User: What surface does this nanobody cover on its target, a nuclear transport factor 2 family protein from Actinomycetota?

Target: MAEPEIERLLARYCQRCDDGDWEAFAELFAVDARFVVMGRTSEGRAAIRAFLEGSMPPERRGKHLIAQSDVEVDASGDTAFAVTDFTFVAKVDGGYAITSAGRYHDDLRRDAGGEWRFARREIRFL

Starting nanobody: QVQLVESGGGSVQPGESLRLSCQASGRSLLVASMAWYRQAPGKQRELVARIFYDDRIEYGDSAWGRFTISRDNTRNTVYLQMTSLNVEDTAVYYCNGVFVGIYWLTEKESYWGRGTQVTVSS

In silico complex, binder last:
């Protein structure tokens, strides 16, 4: 069953990004992965890490919260699609606020060692 | 903390060329809109060129076929290539960046460099 492993991958993206664990974060992606936001593409682990690390400086960190993902595993068992709603919660004056929300559109790929990774993640904001 | 640092200014003769650079740090230019402005003594600051995050380009009247804005996202740098310079191009040139936070969608943050002097004289 690939879906629990895929759900773990999706959760780890949130936690590793939130914590600034950039080495472990980059490993969630295939070496040739693409990250798409506002029509712009980061290609490869190094570029994806650089983009998100720059977007998530220590003083502006918060929490990615995701809803249950709509996952479809291909007949091969080695590729999948996932669609996941997300919100980002940050500490603000007087409490906490949702400062970003949208939907992830993911292409996922199982590597030769059996590990699921992002092949492509696209953010579509609300 | 975002910083924009201009370089490449200097003194040249009419008809010569200069290339200005603006190095950004603290944020990626991938989704930023970047611009060059200039201000001559006694004049208002005016747009020279703007490059939007999606690579659309807007040129001010002062650039009229002579200047080109471009960017290199791998170096986090925006450029202004200036050719056929004349005395009226003498000014302080400023880099401006407008950054949209993908995790802070309701905020647009505008930053300015300190400027670089361009002087055209014979």
């Amino acid at each position: 069953m690939a879906e629990p492993e895929i759900e773990r991958l999706l959760a780890r993206y949130c936690q590793r990004c939130d914590d600034g664990d950039w080495e472990a974060f980059a490993e969630l992606f295939a070496v040739d992965a693409r990250f798409v936001v506002m029509g712009r593409t980061s290609e490869g682990r190094a570029a994806i890490r650089a983009f998100l690390e720059g977007s998530m400086p220590p003083e502006r960190r918060g929490k990615h919260l995701i809803a249950q993902s709509d996952v479809e595993v291909d007949a091969s068992g080695d590729t999948a699609f996932a669609v996941t709603d997300f919100t980002f919660v940050a500490k603000v004056d007087g409490g906490y606020a949702i400062t970003s929300a949208g939907r992830y559109h993911d292409d996922l790929r199982r590597d030769a060692g059996g590990e699921w990774r992002f092949a492509r993640r696209e953010i579509r904001f609300l | 903390q975002v910083q924009l640092v201009e370089s490449g200014g200097g003194s040249v003769q009419p008809g010569e060329s200069l290339r200005l650079s603006c190095q950004a740090s603290g944020r990626s230019l991938l989704v930023a809109s970047m611009a060059w402005y200039r201000q001559a003594p006694g004049k208002q600051r005016e747009l020279v060129a703007r490059i939007f995050y999606d690579d659309r380009i807007e040129y001010g009247d002062s650039a009229w076929g002579r200047f080109t804005i471009s960017r290199d996202n791998t170096r986090n740098t925006v450029y202004l290539q200036m050719t056929s310079l004349n005395v009226e191009d003498t000014a302080v040139y400023y880099c401006n960046g407008v950054f949209v936070g993908i995790y802070w969608l309701t905020e647009k943050e505008s930053y300015w460099g300190r400027g670089t002097q361009v002087t055209v004289s014979s």

Advisor: It covers a patch of helix, strand and loop. Numbering each chain sequentially, the binder's CDR1 lies against target F51 and G54, and CDR2 meets target M38 and R40. CDR3 reaches target H64, F88 and F125, pairs with the backbone of target T99, and forms salt bridges with target R60. All structures and binding outcomes here are computed, and none is confirmed by measurement.

User: With the starting design as the reference, does binding rise after K108P in CDR3?

Advisor: No, it is predicted to fall, so lysine stays. Binder K108 has no steady contact with the target, and the mutant cannot be placed reliably, so contacts do not explain the loss. Proline restricts the backbone and may distort the loop.

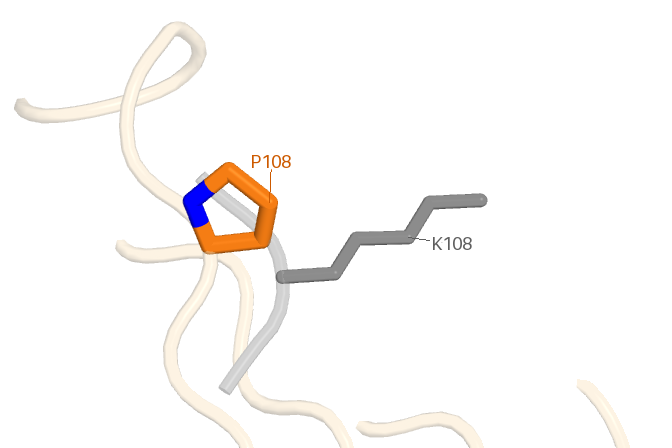
K108P has no target residue near enough to draw; close-ups show the old side chain in gray, the new in orange and target residues in blue. Each close-up shows one of several predicted models, with close polar atoms joined by dashes; only those that persist from model to model count as bonds in the text.

User: Might the Y53L and Y103N double mutant bind more poorly?

Advisor: Yes, much poorer binding is expected, and neither change is kept. In the reference, CDR2's Y53 rests on target M38 and R40, while CDR3's Y103 touches target S55, M56 and F88 and hydrogen-bonds to H64. The mutant has no dependable pose. Losing these rings probably removes useful packing, but their shares cannot be separated.

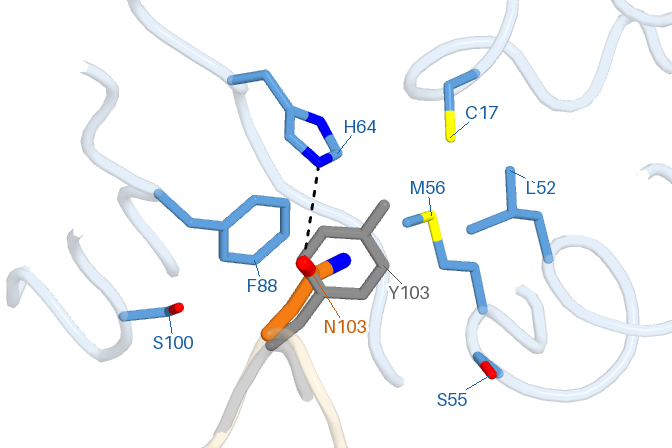
Y103N is shown with target residues including M56, H64 and F88.

User: What verdict would you give L30Y in CDR1?

Advisor: Unfavourable; predicted binding goes down, and leucine stays. Binder L30 sits against target R40 and F51. A bulkier, more rigid tyrosine may not fit there, though the mutant's placement is too uncertain to show a clash.

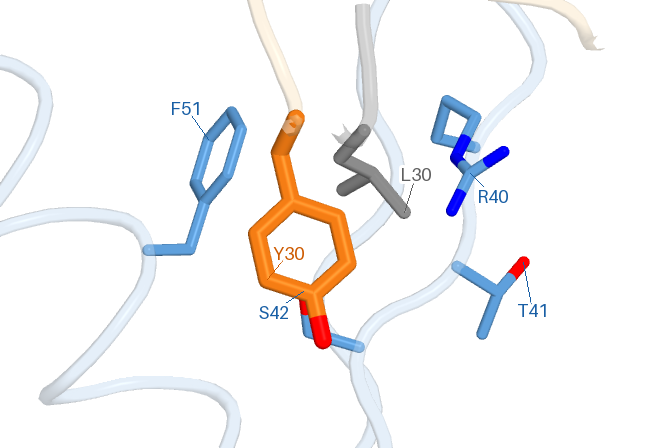
L30Y is shown with target R40, T41, S42 and F51.

User: Determine whether binding rises after F99Y in CDR3.

Advisor: Yes, predicted binding rises sharply, and this mutant becomes the reference. Neither ring makes lasting contact with the target, so the effect may come through loop shape. Binder S28 gains contact with target G54, and binder L30 with target V37 and M38. Meanwhile, binder V31 loses its packing against target M38 and F51, and binder Y53 its backbone hydrogen bond to target R40. These exchanges do not clearly explain so large a gain.

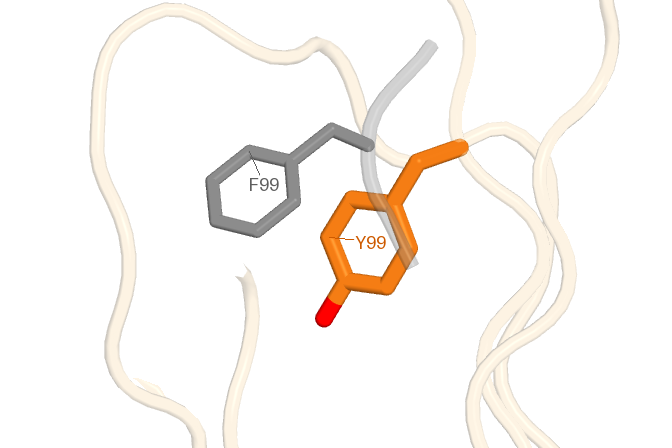
F99Y is shown with no target residue close enough to draw.

User: Might L105F, also in CDR3, be expected to weaken binding?

Advisor: No; modelled binding is similar, so leucine stays. Both residues touch target S100 and F125 and pair with the backbone of target T99. Phenylalanine also reaches target M38, and its neighbours gain hydrogen bonds, but binder I102 leaves target F51. The site seems to accept a larger hydrophobic group without rewarding it.

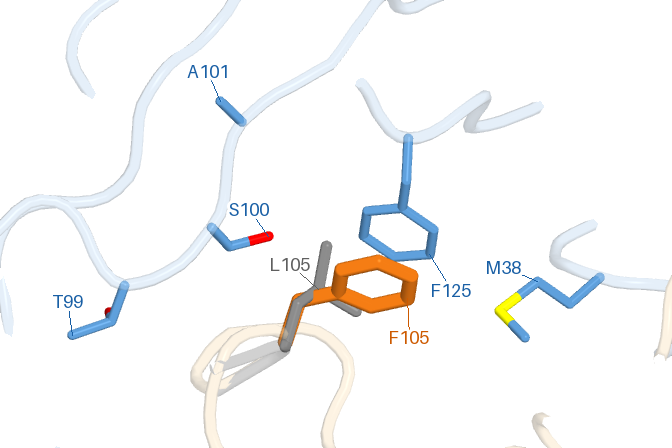
L105F is shown with target residues including M38, T99, S100 and F125.

User: What is your verdict on S28F together with V31P, both in CDR1?

Advisor: Favourable; computed binding goes up, and both changes enter the reference. Binder S28 touches target G54 and has a backbone hydrogen bond to S55, whereas phenylalanine lies against target F51 and G54. Binder position 31 only grazes target M38 before and after, and framework N73 gains contact with target G39. Aromatic packing is a plausible cause, but this pair alone cannot assign the credit.

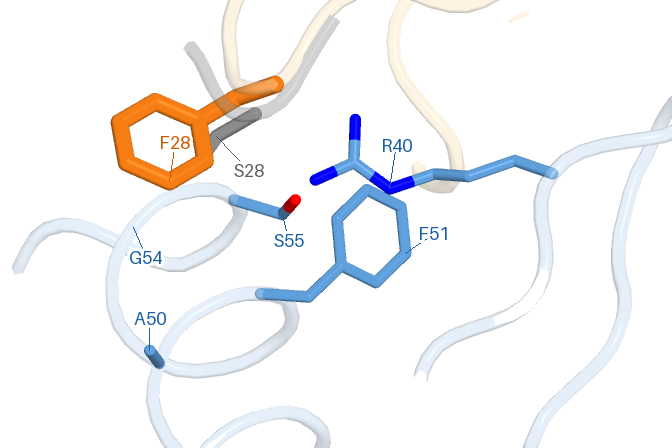
S28F is shown with target residues including F51, G54 and S55.

User: Does binding rise after S110D in CDR3?

Advisor: No, it is predicted to stay flat, and serine is retained. Neither side chain holds a contact with the target, so the added charge has no evident partner there. Binder L30 loses contact with target F51, at no apparent net cost.

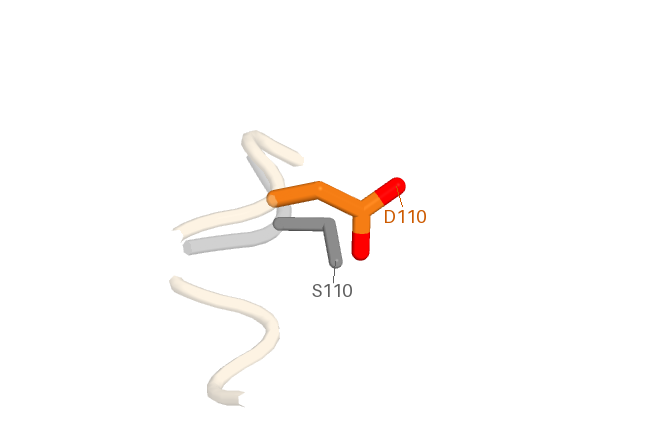
S110D is shown with no target residue within drawing distance.

User: Might the F28N mutant bind more poorly?

Advisor: Yes, poorer binding is expected, so the reference stands. Asparagine still touches target G54 but not F51, and binder R27 loses its backbone hydrogen bond to target R40. A small polar amide is probably a poor substitute for a ring beside the target's phenylalanine.

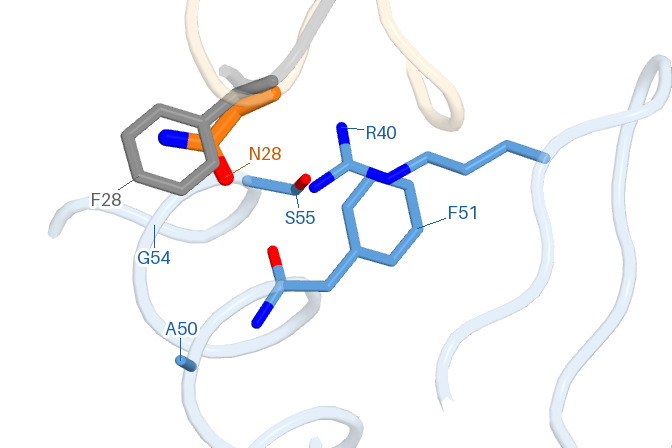
F28N is shown with target residues including R40, F51 and G54.

User: How would you judge F28Q?

Advisor: Unfavourable; predicted binding drops, and phenylalanine stays. The longer glutamine reaches target G54 and S55 but also misses F51. Both amides give up the same contact, which suggests that covering target F51 is what makes binder F28 useful.

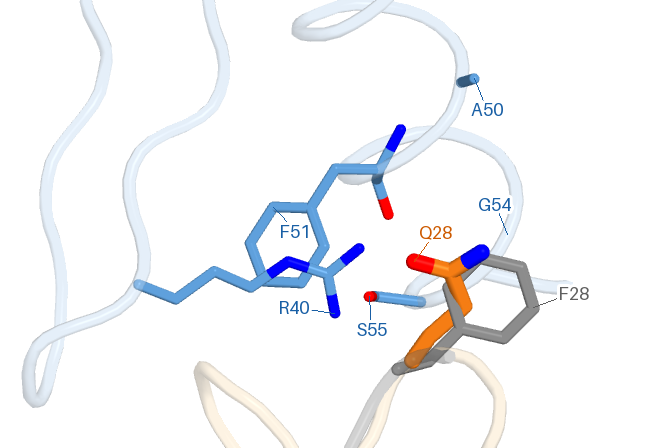
F28Q is shown with target residues including F51, G54 and S55.

User: Determine whether binding rises when F28H is combined with I102A.

Advisor: No, it is predicted to fall steeply, and both changes are dropped. Histidine keeps contact with target G54 and loses F51. In CDR3, binder I102 nestles against target F35, I123 and F125, with a backbone hydrogen bond to S100; alanine touches only target F51. Both changes thin the hydrophobic packing, so either or both could drive the loss.

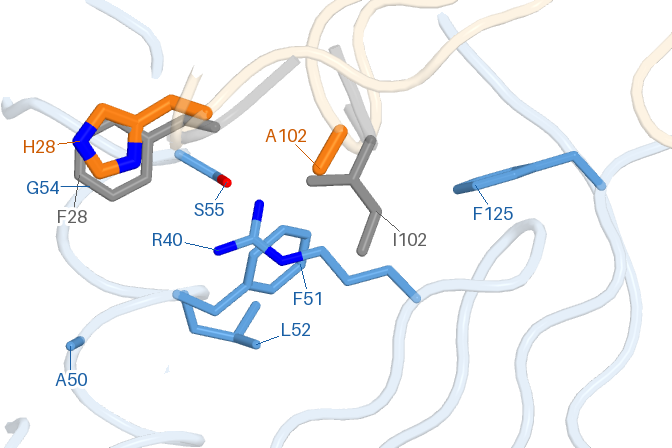
I102A and F28H are shown with target residues including F51, G54 and F125.

User: Would you expect Y103H in CDR3 to bind more poorly?

Advisor: No; it is predicted to bind better and becomes the reference. Tyrosine contacts target L52, M56, H64 and F88. Histidine trades the first two for target F86 and F125, keeps the hydrogen bonds to H64 and T99, and adds one to S100. The smaller ring may settle more easily among these aromatic and polar groups. Elsewhere, binder F28 reaches target S55 and binder W104 hydrogen-bonds to the backbone of target R60, while binder I102 leaves target F125.

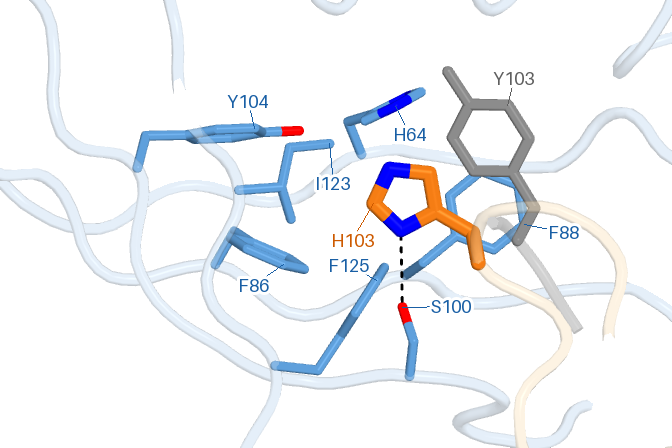
Y103H is shown with target residues including H64, F86, F88, S100 and F125.

User: What verdict would you give its neighbour, W104E?

Advisor: Unfavourable; modelled binding goes down, so tryptophan stays. Its broad ring spans target R60, A90, V92 and T99 and hydrogen-bonds to the R60 backbone. Glutamate keeps only target T99. An acid might seem suited to the nearby arginine, but it forms no salt bridge, and binder E107 loses its own to target R60. This spot appears to need coverage more than charge.

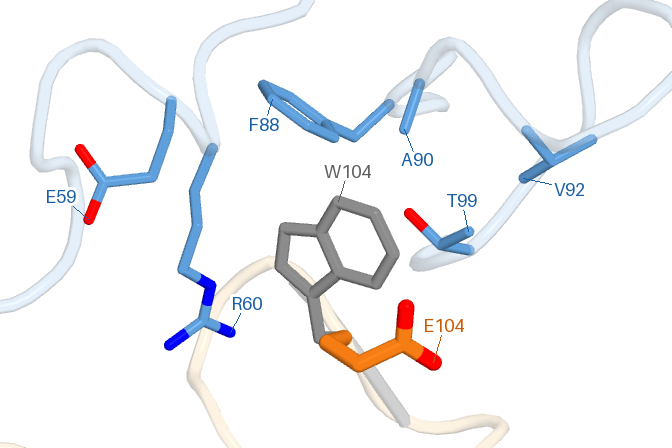
W104E is shown with target residues including R60, A90, V92 and T99.

User: Does binding rise after H103F?

Advisor: No, computed binding stays about level, and histidine remains. Phenylalanine gives up the side-chain hydrogen bonds to target H64 and S100. It still lies against target H64 and F88, and meets C17, L52, S55 and M56 instead of F86 and F125. Packing may therefore make up for those bonds. Since phenylalanine matches histidine, which beats tyrosine, the tyrosine hydroxyl may be what fits less well.

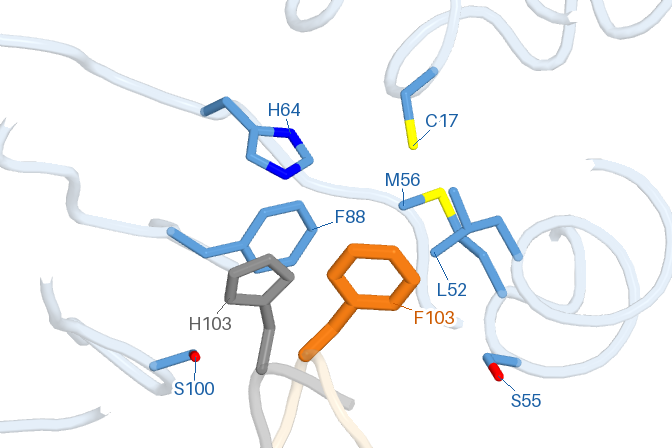
H103F is shown with target residues including C17, L52, M56, H64 and F88.

User: Might the L30I mutant bind less well?

Advisor: Yes, weaker binding is expected, and leucine is kept. Both isomers touch target V37, M38, R40 and F51. Binder F28 loses target S55, while binder I102 gains target V37 and F125, so the contacts give no clear explanation. Isoleucine's branch next to the backbone may suit CDR1 less well.

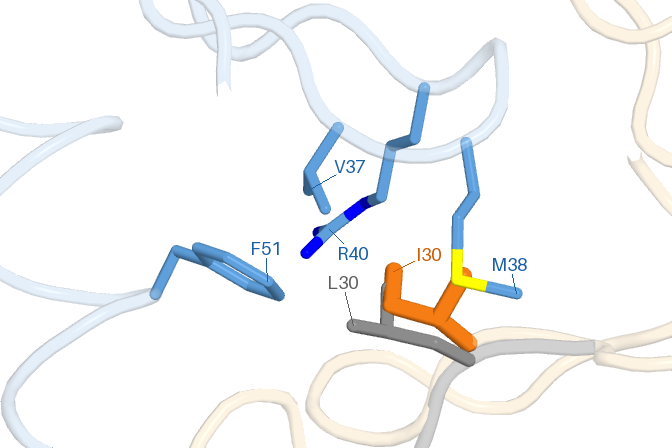
L30I is shown with target V37, M38, R40 and F51.

User: What is your verdict on L105R?

Advisor: Unfavourable; predicted binding declines, and the reference holds. Leucine sits against target M38 and F125. Arginine keeps target F125 and the backbone pairing with T99, but exchanges M38 for S100. Binder L30, N73 and T106 also lose their packing against target R40, G39 and T99, respectively. Given that phenylalanine is tolerated here, charge on a greasy surface seems a likelier problem than bulk.

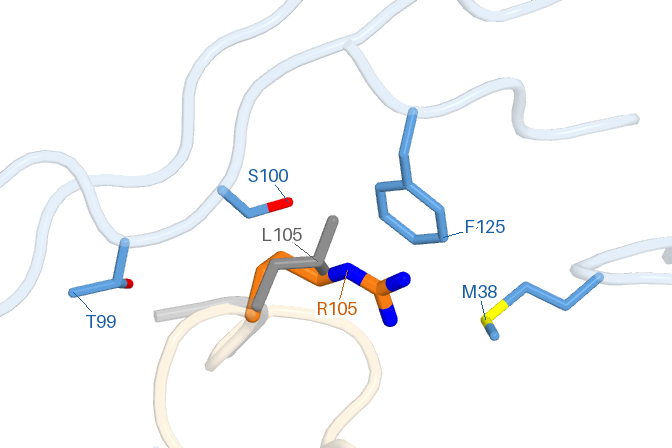
L105R is shown with target M38, T99, S100 and F125.

User: Determine whether binding rises after L30V plus L105G.

Advisor: No, a large fall is predicted, and neither change is kept. Valine still meets target M38 and R40 but falls short of V37 and F51. Glycine preserves the backbone bond to target T99 but has no side chain to cover M38 and F125, and it may loosen CDR3. Binder I102 also shifts from target F35 to V37 and F125. Both truncations plausibly contribute, in unknown proportions.

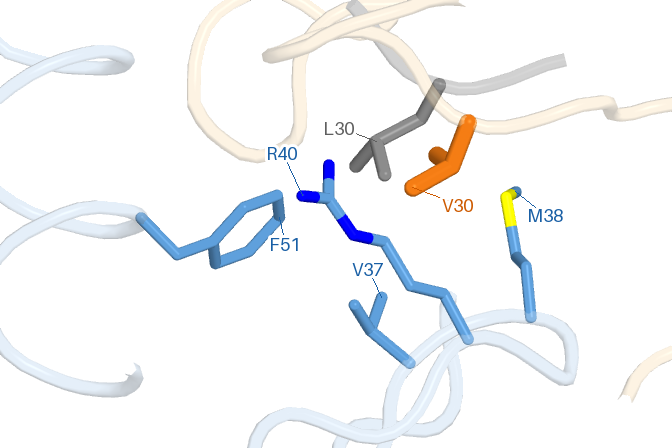
L30V is shown with target V37, M38, R40 and F51.

User: Which design comes out best overall?

Advisor: The one carrying S28F, V31P, F99Y and Y103H. It is predicted to bind far better than the start, with a confidently modelled interface.

Its sequence is: QVQLVESGGGSVQPGESLRLSCQASGRFLLPASMAWYRQAPGKQRELVARIFYDDRIEYGDSAWGRFTISRDNTRNTVYLQMTSLNVEDTAVYYCNGVYVGIHWLTEKESYWGRGTQVTVSS

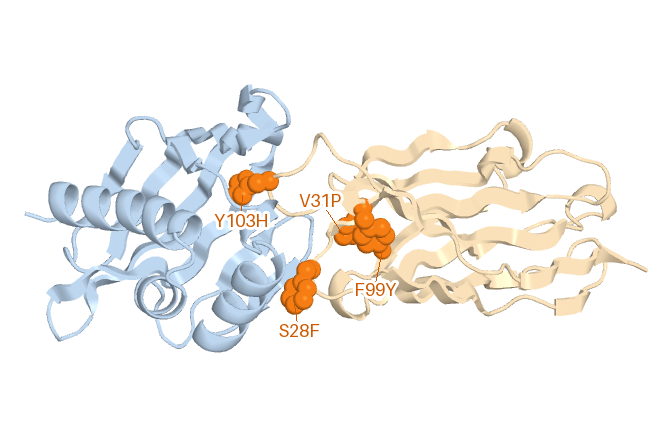
The final complex shows the target in pale blue and the binder in pale orange, with side chains that differ from the start as orange spheres.

User: So what does this target want from a binder?

Advisor: The predictions favor well-fitted hydrophobic packing from CDR1 and CDR3. In CDR1, that means phenylalanine at 28 against target F51, and leucine at 30 across target V37, M38, R40 and F51.

In CDR3, they favor histidine or phenylalanine at 103 beside target H64 and F88, tryptophan at 104 over target R60, A90 and V92, and leucine or phenylalanine at 105 against target M38 and F125. Backbone pairing with target T99 and a salt bridge from binder E107 to target R60 accompany this packing. Tyrosine at binder 99 helps greatly, apparently indirectly. Binder P31, Y53 and I102 belong to the best design, but their separate contributions are untested.

On the binder, the predictions argue against amides at 28, tyrosine or isoleucine at 30, glutamate at 104, arginine at 105 and proline at 108. The largest predicted losses come from shrinking two hydrophobic or aromatic interface residues at once.